# Mutations in a nanobody designed against an MmcQ/YjbR family protein

The target was an MmcQ/YjbR family DNA-binding protein from Bacteroidota.

Target sequence: MNIEEFRDFCLSLPDTYEKMPFSGFFKNADSILVFYVGTKMFCFFDINKFDKCTLKCNPDEIEQLKANYQAVEAPFNLSKKYWVGIRFNEDMPDDKIKAYVKQSYDLVASSQKNKLVK

Starting nanobody (numbered sequentially along the chain): EVQLVESGGGVVQPGGSLRLSCAASGFTISSHAMYWYRQAAGIERELIASILKDGSTEYVDSVKGRFTISRDNSENTMYLQMNSLRAEDTGLYYCAANKSPYALYPFDEDDLYWGQGTLVTVSS

All structures and effects reported here were computed by structure prediction, and none was measured.

## A103H

Binder Ala103, in CDR3, only grazed target Asn77. With the starting design as the baseline, A103H raised predicted affinity, and this variant became the current lead. His103 packed against target Leu78 and Ser79, while binder Tyr102, Tyr105 and Phe107 gained contacts with target Ser79, Asn77 and Leu78, respectively. The larger side chain probably helped seat CDR3 against this target loop.

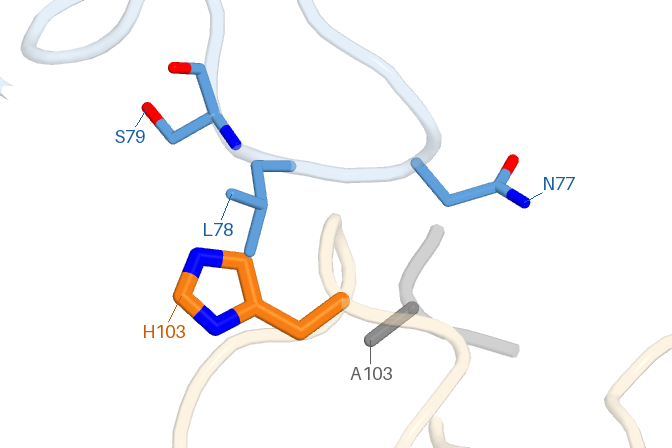
A103H near target Asn77, Leu78 and Ser79, with the old side chain in gray, the new one in orange and target residues in blue. Here and below, any dashes link polar atoms that lie close in one sampled model; only those that persist from model to model count as bonds in the text.

## Y105F

Tyr105 in CDR3 lay against target Phe22, Phe26, Ala29, Phe76 and Asn77. The predicted consequence of Y105F was weakened binding, and the mutation was dropped. The variant could not be placed reliably on the target. Since only the hydroxyl was removed, that group may have helped position the ring, although it had shown no hydrogen bond to the target.

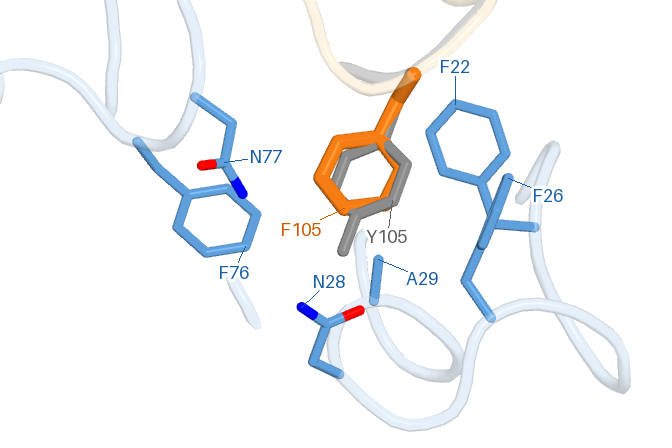
Y105F with target Phe22, Phe26, Ala29, Phe76 and Asn77.

## S50W/D110M

Ser50 in CDR2 touched target Phe25 and Phe26, while Asp110 in CDR3 hydrogen-bonded to target Thr39 and rested against target Lys40. S50W/D110M was predicted to be highly detrimental to binding and was discarded. No dependable complex emerged. Tryptophan may have crowded the two phenylalanines, or methionine may have sacrificed a useful charge near the lysine, but the effects were not separated.

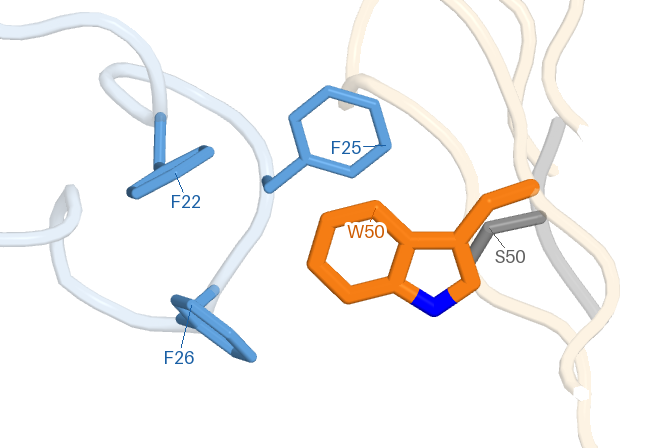
S50W with target Phe22, Phe25 and Phe26.

## F107V

Phe107 in CDR3 sat among target Phe22, Val34, Met41, Phe44 and Leu78, and its backbone hydrogen-bonded to target Tyr36. Modelling suggested that F107V left affinity far lower than before, so phenylalanine stayed. The variant's binding mode was uncertain. Valine is also hydrophobic, but was probably too short to fill this nonpolar pocket.

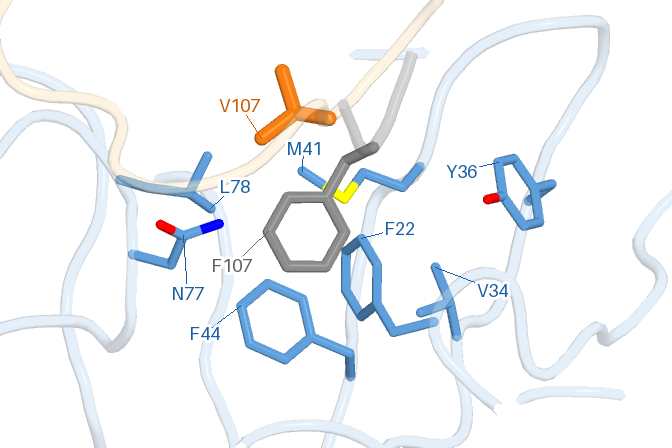
F107V with target Phe22, Val34, Tyr36, Met41, Phe44 and Leu78.

## Y35F/S50R

Tyr35 in CDR1 made marginal contact with target Phe26, and binder Ser50 lay against target Phe25 and Phe26. Relative to the current lead, Y35F/S50R lowered predicted affinity and was not kept. Its contacts could not be assigned reliably. Like the earlier tryptophan, a long, charged arginine may have fitted poorly beside the aromatic rings, though the lost tyrosine hydroxyl could also have mattered.

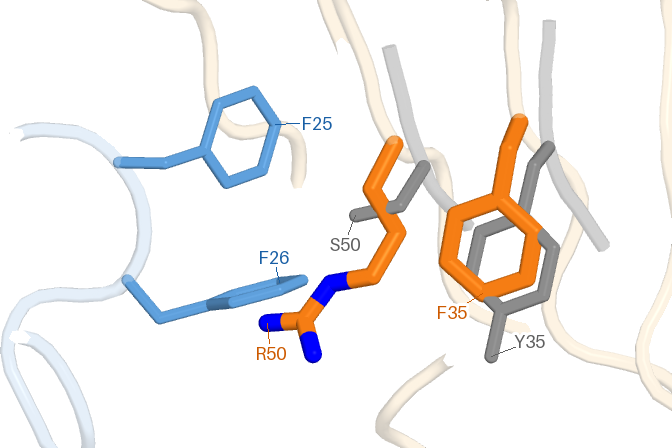
Y35F/S50R with target Phe25 and Phe26.

## E58N/S100R

Glu58 in CDR2 contacted target Phe25 and Phe26, whereas Ser100 in CDR3 had no consistent partner on the target. The computed consequence of E58N/S100R was strengthened binding, and both mutations entered the current lead. Asn58 kept both phenylalanine contacts, Arg100 made no stable contact, and binder Tyr102 and His103 stopped packing against target Ser79. The contacts did not explain the gain, although removing a charge beside nonpolar rings may have helped.

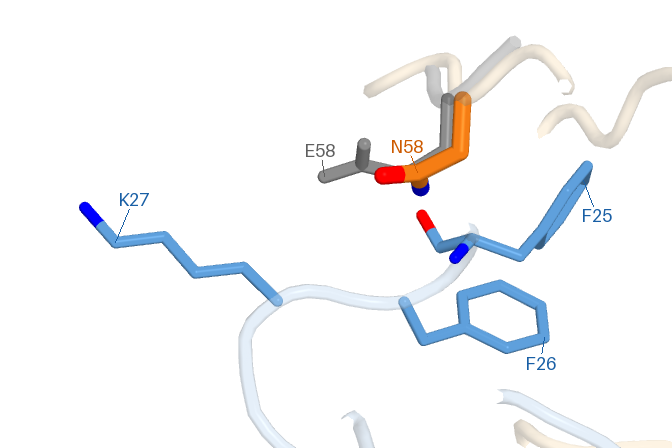
E58N with target Phe25, Phe26 and Lys27.

## N58L/Y105M

Binder Asn58 touched target Phe25 and Phe26, and binder Tyr105 touched target Phe22, Phe26, Ala29 and Phe76. Applied to the current lead, N58L/Y105M was predicted to impair binding and was set aside. Leu58 retained both partners, but Met105 reached only target Phe22 and Phe26. Binder Leu47, Ser50 and Pro106 also lost contact with target Phe26. A flexible methionine may have supported this aromatic cluster less well than a flat ring, though leucine could have contributed.

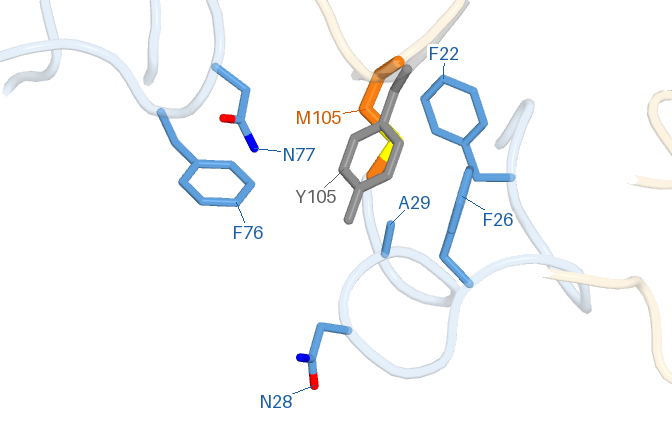
Y105M with target Phe22, Phe26, Ala29 and Phe76.

## Y102F

Tyr102 in CDR3 only brushed target Asn77. The model suggested that Y102F left affinity about where it was, and the current lead was unchanged. Phe102 made the same faint contact. Unlike the hydroxyl of binder Tyr105, this peripheral one appeared dispensable.

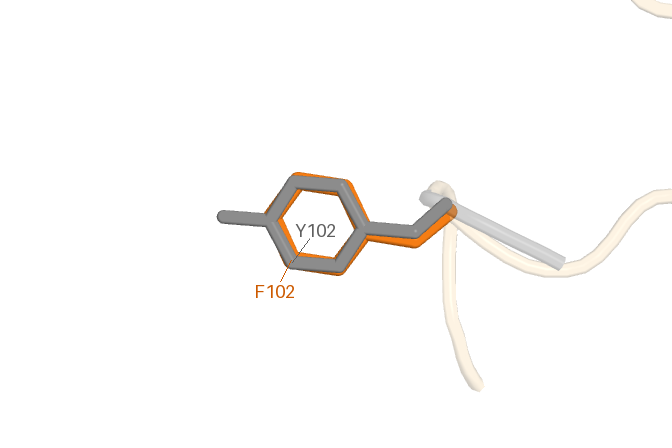
Y102F, with no target residue near enough to be drawn.

## N58V

Binder Asn58 rested against target Phe25 and Phe26. With the current lead as the baseline, N58V lowered predicted affinity, so asparagine was retained. Val58 touched the same two rings, leaving the decline unexplained by contacts. Its branching near the backbone may have been unfavorable, and added hydrophobicity was evidently not sufficient here.

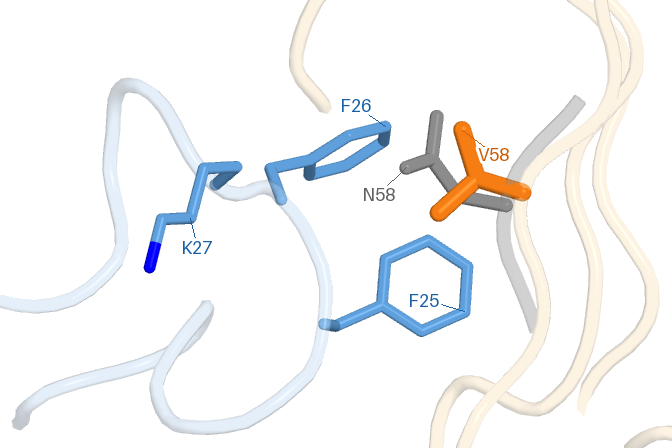
N58V with target Phe25, Phe26 and Lys27.

## L52I/F107V

Leu52 in CDR2 scarcely reached target Phe26. Binder Phe107 occupied the pocket of target Phe22, Val34, Met41, Phe44 and Leu78, with a backbone hydrogen bond to target Tyr36. The expected consequence of L52I/F107V was greatly weakened binding, and neither mutation was kept. No reliable arrangement was obtained. F107V alone had caused a large loss, so the missing ring probably sufficed to explain this one.

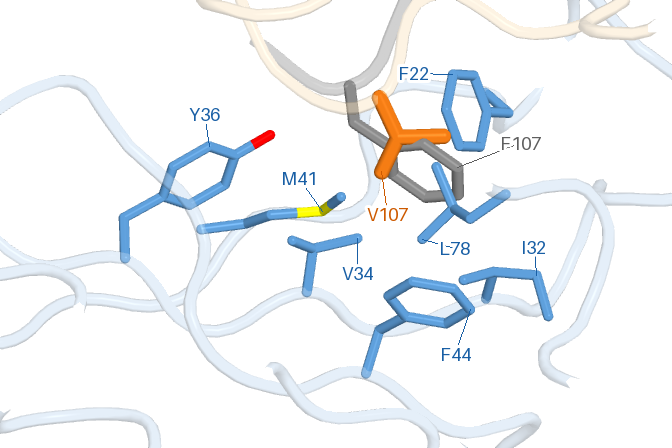
F107V with target Phe22, Ile32, Val34, Met41, Phe44 and Leu78.

## H103G/Y105L

Binder His103 lay against target Leu78 and hydrogen-bonded to the backbone of target Ser79, while binder Tyr105 contacted target Phe22, Phe26, Ala29 and Phe76. H103G/Y105L was predicted to be severely detrimental to binding and was rejected. The complex was too uncertain to interpret. Glycine may have loosened CDR3 while leucine removed aromatic packing, but their shares were unknown.

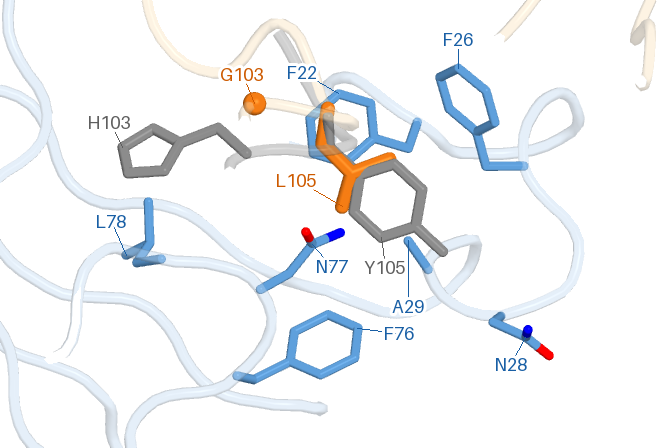
H103G/Y105L with target Phe22, Phe26, Ala29, Phe76 and Leu78.

## K99P/Y102D

In CDR3, Lys99 had no persistent target contact and Tyr102 lightly touched target Asn77. Modelling suggested that K99P/Y102D left affinity higher than before, and the variant became the current lead. Neither new residue added a contact, and binder Asp110 ceased packing against target Lys40, so the contacts offered no explanation. Proline may have stiffened the loop in a suitable shape, or the more negative net charge may have helped.

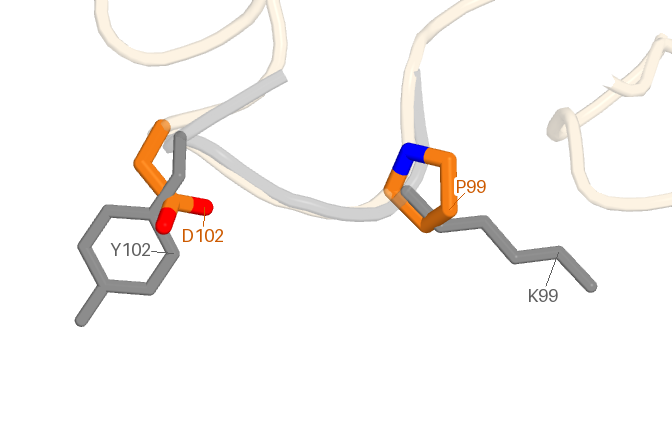
K99P/Y102D, with the previous binder superimposed on the new pose and no target residue close enough to draw.

## Y59K/H103T

Tyr59 in CDR2 skimmed target Gly24 and Phe25, and binder His103 packed against target Leu78. Compared with the current lead, Y59K/H103T lowered computed affinity and was not carried forward. Lys59 only grazed target Phe25, and Thr103 exchanged the Leu78 contact for a faint one with target Asn77. Binder framework residue Val60 also lost target Phe25. Reduced packing at either target loop could have been responsible.

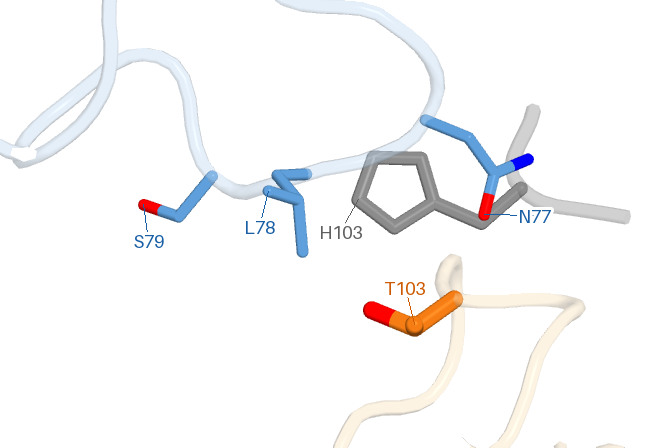
H103T with target Asn77, Leu78 and Ser79.

## E109K

Glu109 in CDR3 made no lasting contact with the target. The predicted consequence of E109K was essentially preserved binding, and the mutation was not adopted. Lys109 likewise found no partner, which probably explained why charge reversal was tolerated.

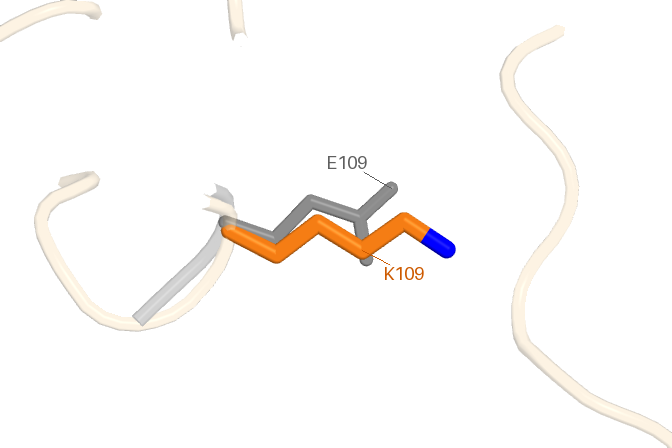
E109K, with the previous binder overlaid on the new pose and no target residue within drawing range.

## H103A

Binder His103 still rested on target Leu78, and H103A restored the starting residue. The mutation was predicted to be beneficial for binding and joined the current lead. Ala103 only brushed target Asn77, but binder Arg100 now hydrogen-bonded to that residue's backbone and packed against target Leu78 and Ser79. Histidine had been favored when binder position 100 held serine. In the altered CDR3, the smaller alanine probably gave arginine access to the same target loop.

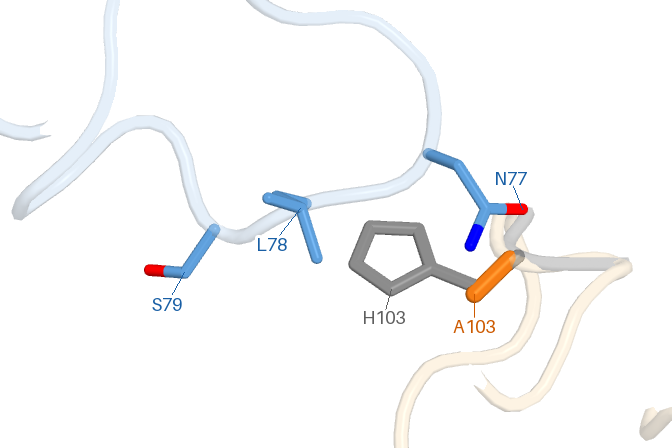
H103A with target Asn77, Leu78 and Ser79.

## R100Y/L104E

Binder Arg100 hydrogen-bonded to the backbones of target Asn77 and Leu78 and lay against target Leu78 and Ser79. Leu104, also in CDR3, bonded to target Asn77 through its own backbone. The model suggested that R100Y/L104E left affinity lower than before, and the current lead stood.

Tyr100 made no stable contact, whereas Glu104 kept the backbone bond. Binder Asp108 and Asp110 lost their salt bridges to target Lys40. Asp108 instead packed against that lysine and bonded to the backbone of target Met41, and binder Phe107 gained a backbone bond to target Tyr36. The lost arginine contacts and salt bridges plausibly outweighed these gains, though neither mutation was tested alone.

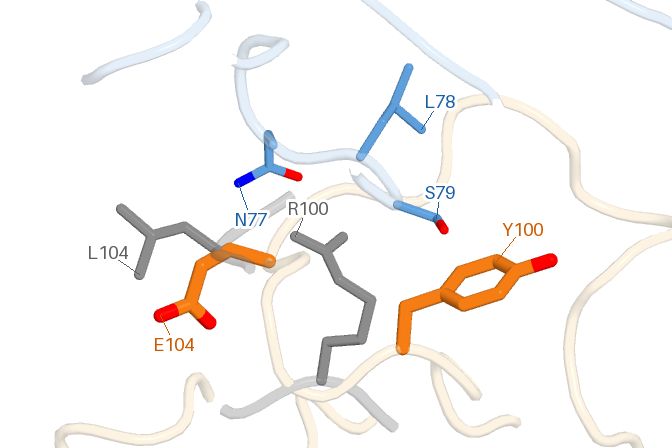
R100Y/L104E with target Asn77, Leu78 and Ser79.

## Y105N/F107I

Binder Tyr105 contacted target Phe22, Phe26, Ala29, Phe76 and Asn77, with a backbone hydrogen bond to the last. Binder Phe107 was surrounded by target Phe22, Ile32, Val34, Met41, Phe44, Phe76, Asn77 and Leu78. Against the current lead, Y105N/F107I sharply lowered predicted affinity and was discarded. No trustworthy binding geometry resulted. Removing both rings probably stripped the interface of much of its hydrophobic core, consistent with earlier variants at each position.

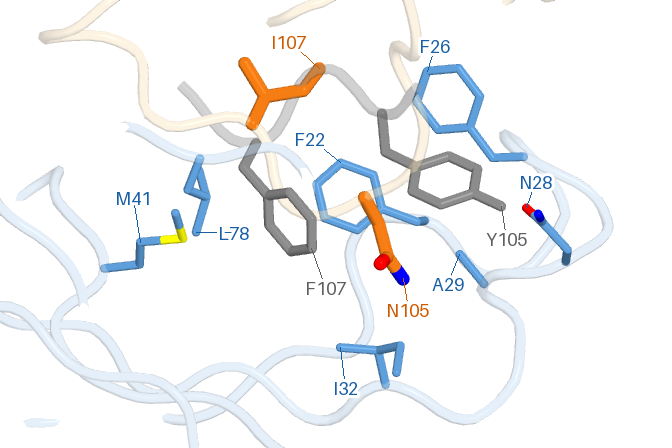
Y105N/F107I with target Phe22, Phe26, Ala29, Ile32, Met41 and Leu78.

## Final design: E58N/K99P/S100R/Y102D

The best design was the variant produced by H103A, which differed from the start by E58N/K99P/S100R/Y102D. Its predicted binding was far better than that of the starting nanobody, and its interface was modelled with moderate confidence.

Final sequence: EVQLVESGGGVVQPGGSLRLSCAASGFTISSHAMYWYRQAAGIERELIASILKDGSTNYVDSVKGRFTISRDNSENTMYLQMNSLRAEDTGLYYCAANPRPDALYPFDEDDLYWGQGTLVTVSS

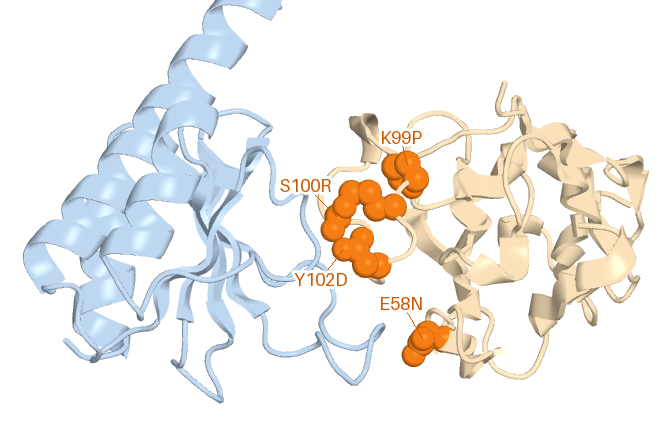
The final complex, with the target in pale blue, the binder in pale orange and side chains that differ from the start as orange spheres.

## What the predictions favored

The predictions favored an aromatic CDR3 core: Phe107 in the pocket lined by target Phe22, Val34, Met41 and Phe44, and Tyr105, hydroxyl included, against target Phe22, Phe26 and Phe76. Binder Pro106 added packing between them. Binder Tyr35, Leu47, Ser50, Asn58 and Val60 covered the target's Phe25 and Phe26 patch, where asparagine was preferred to valine at position 58 and a small residue appeared to suit position 50.

Around this core, the favored design placed binder Arg100 against target Asn77 to Ser79, with a small Ala103 apparently leaving it room. Binder Asp108 and Asp110 paired with target Lys40. Binder Pro99 and Asp102 were favored as a pair despite making little direct contact.

The predictions argued against smaller or nonaromatic residues at binder positions 105 and 107. Less directly, because the evidence came from paired mutations, they also argued against bulk at position 50 and against replacing Arg100 once it had engaged the target.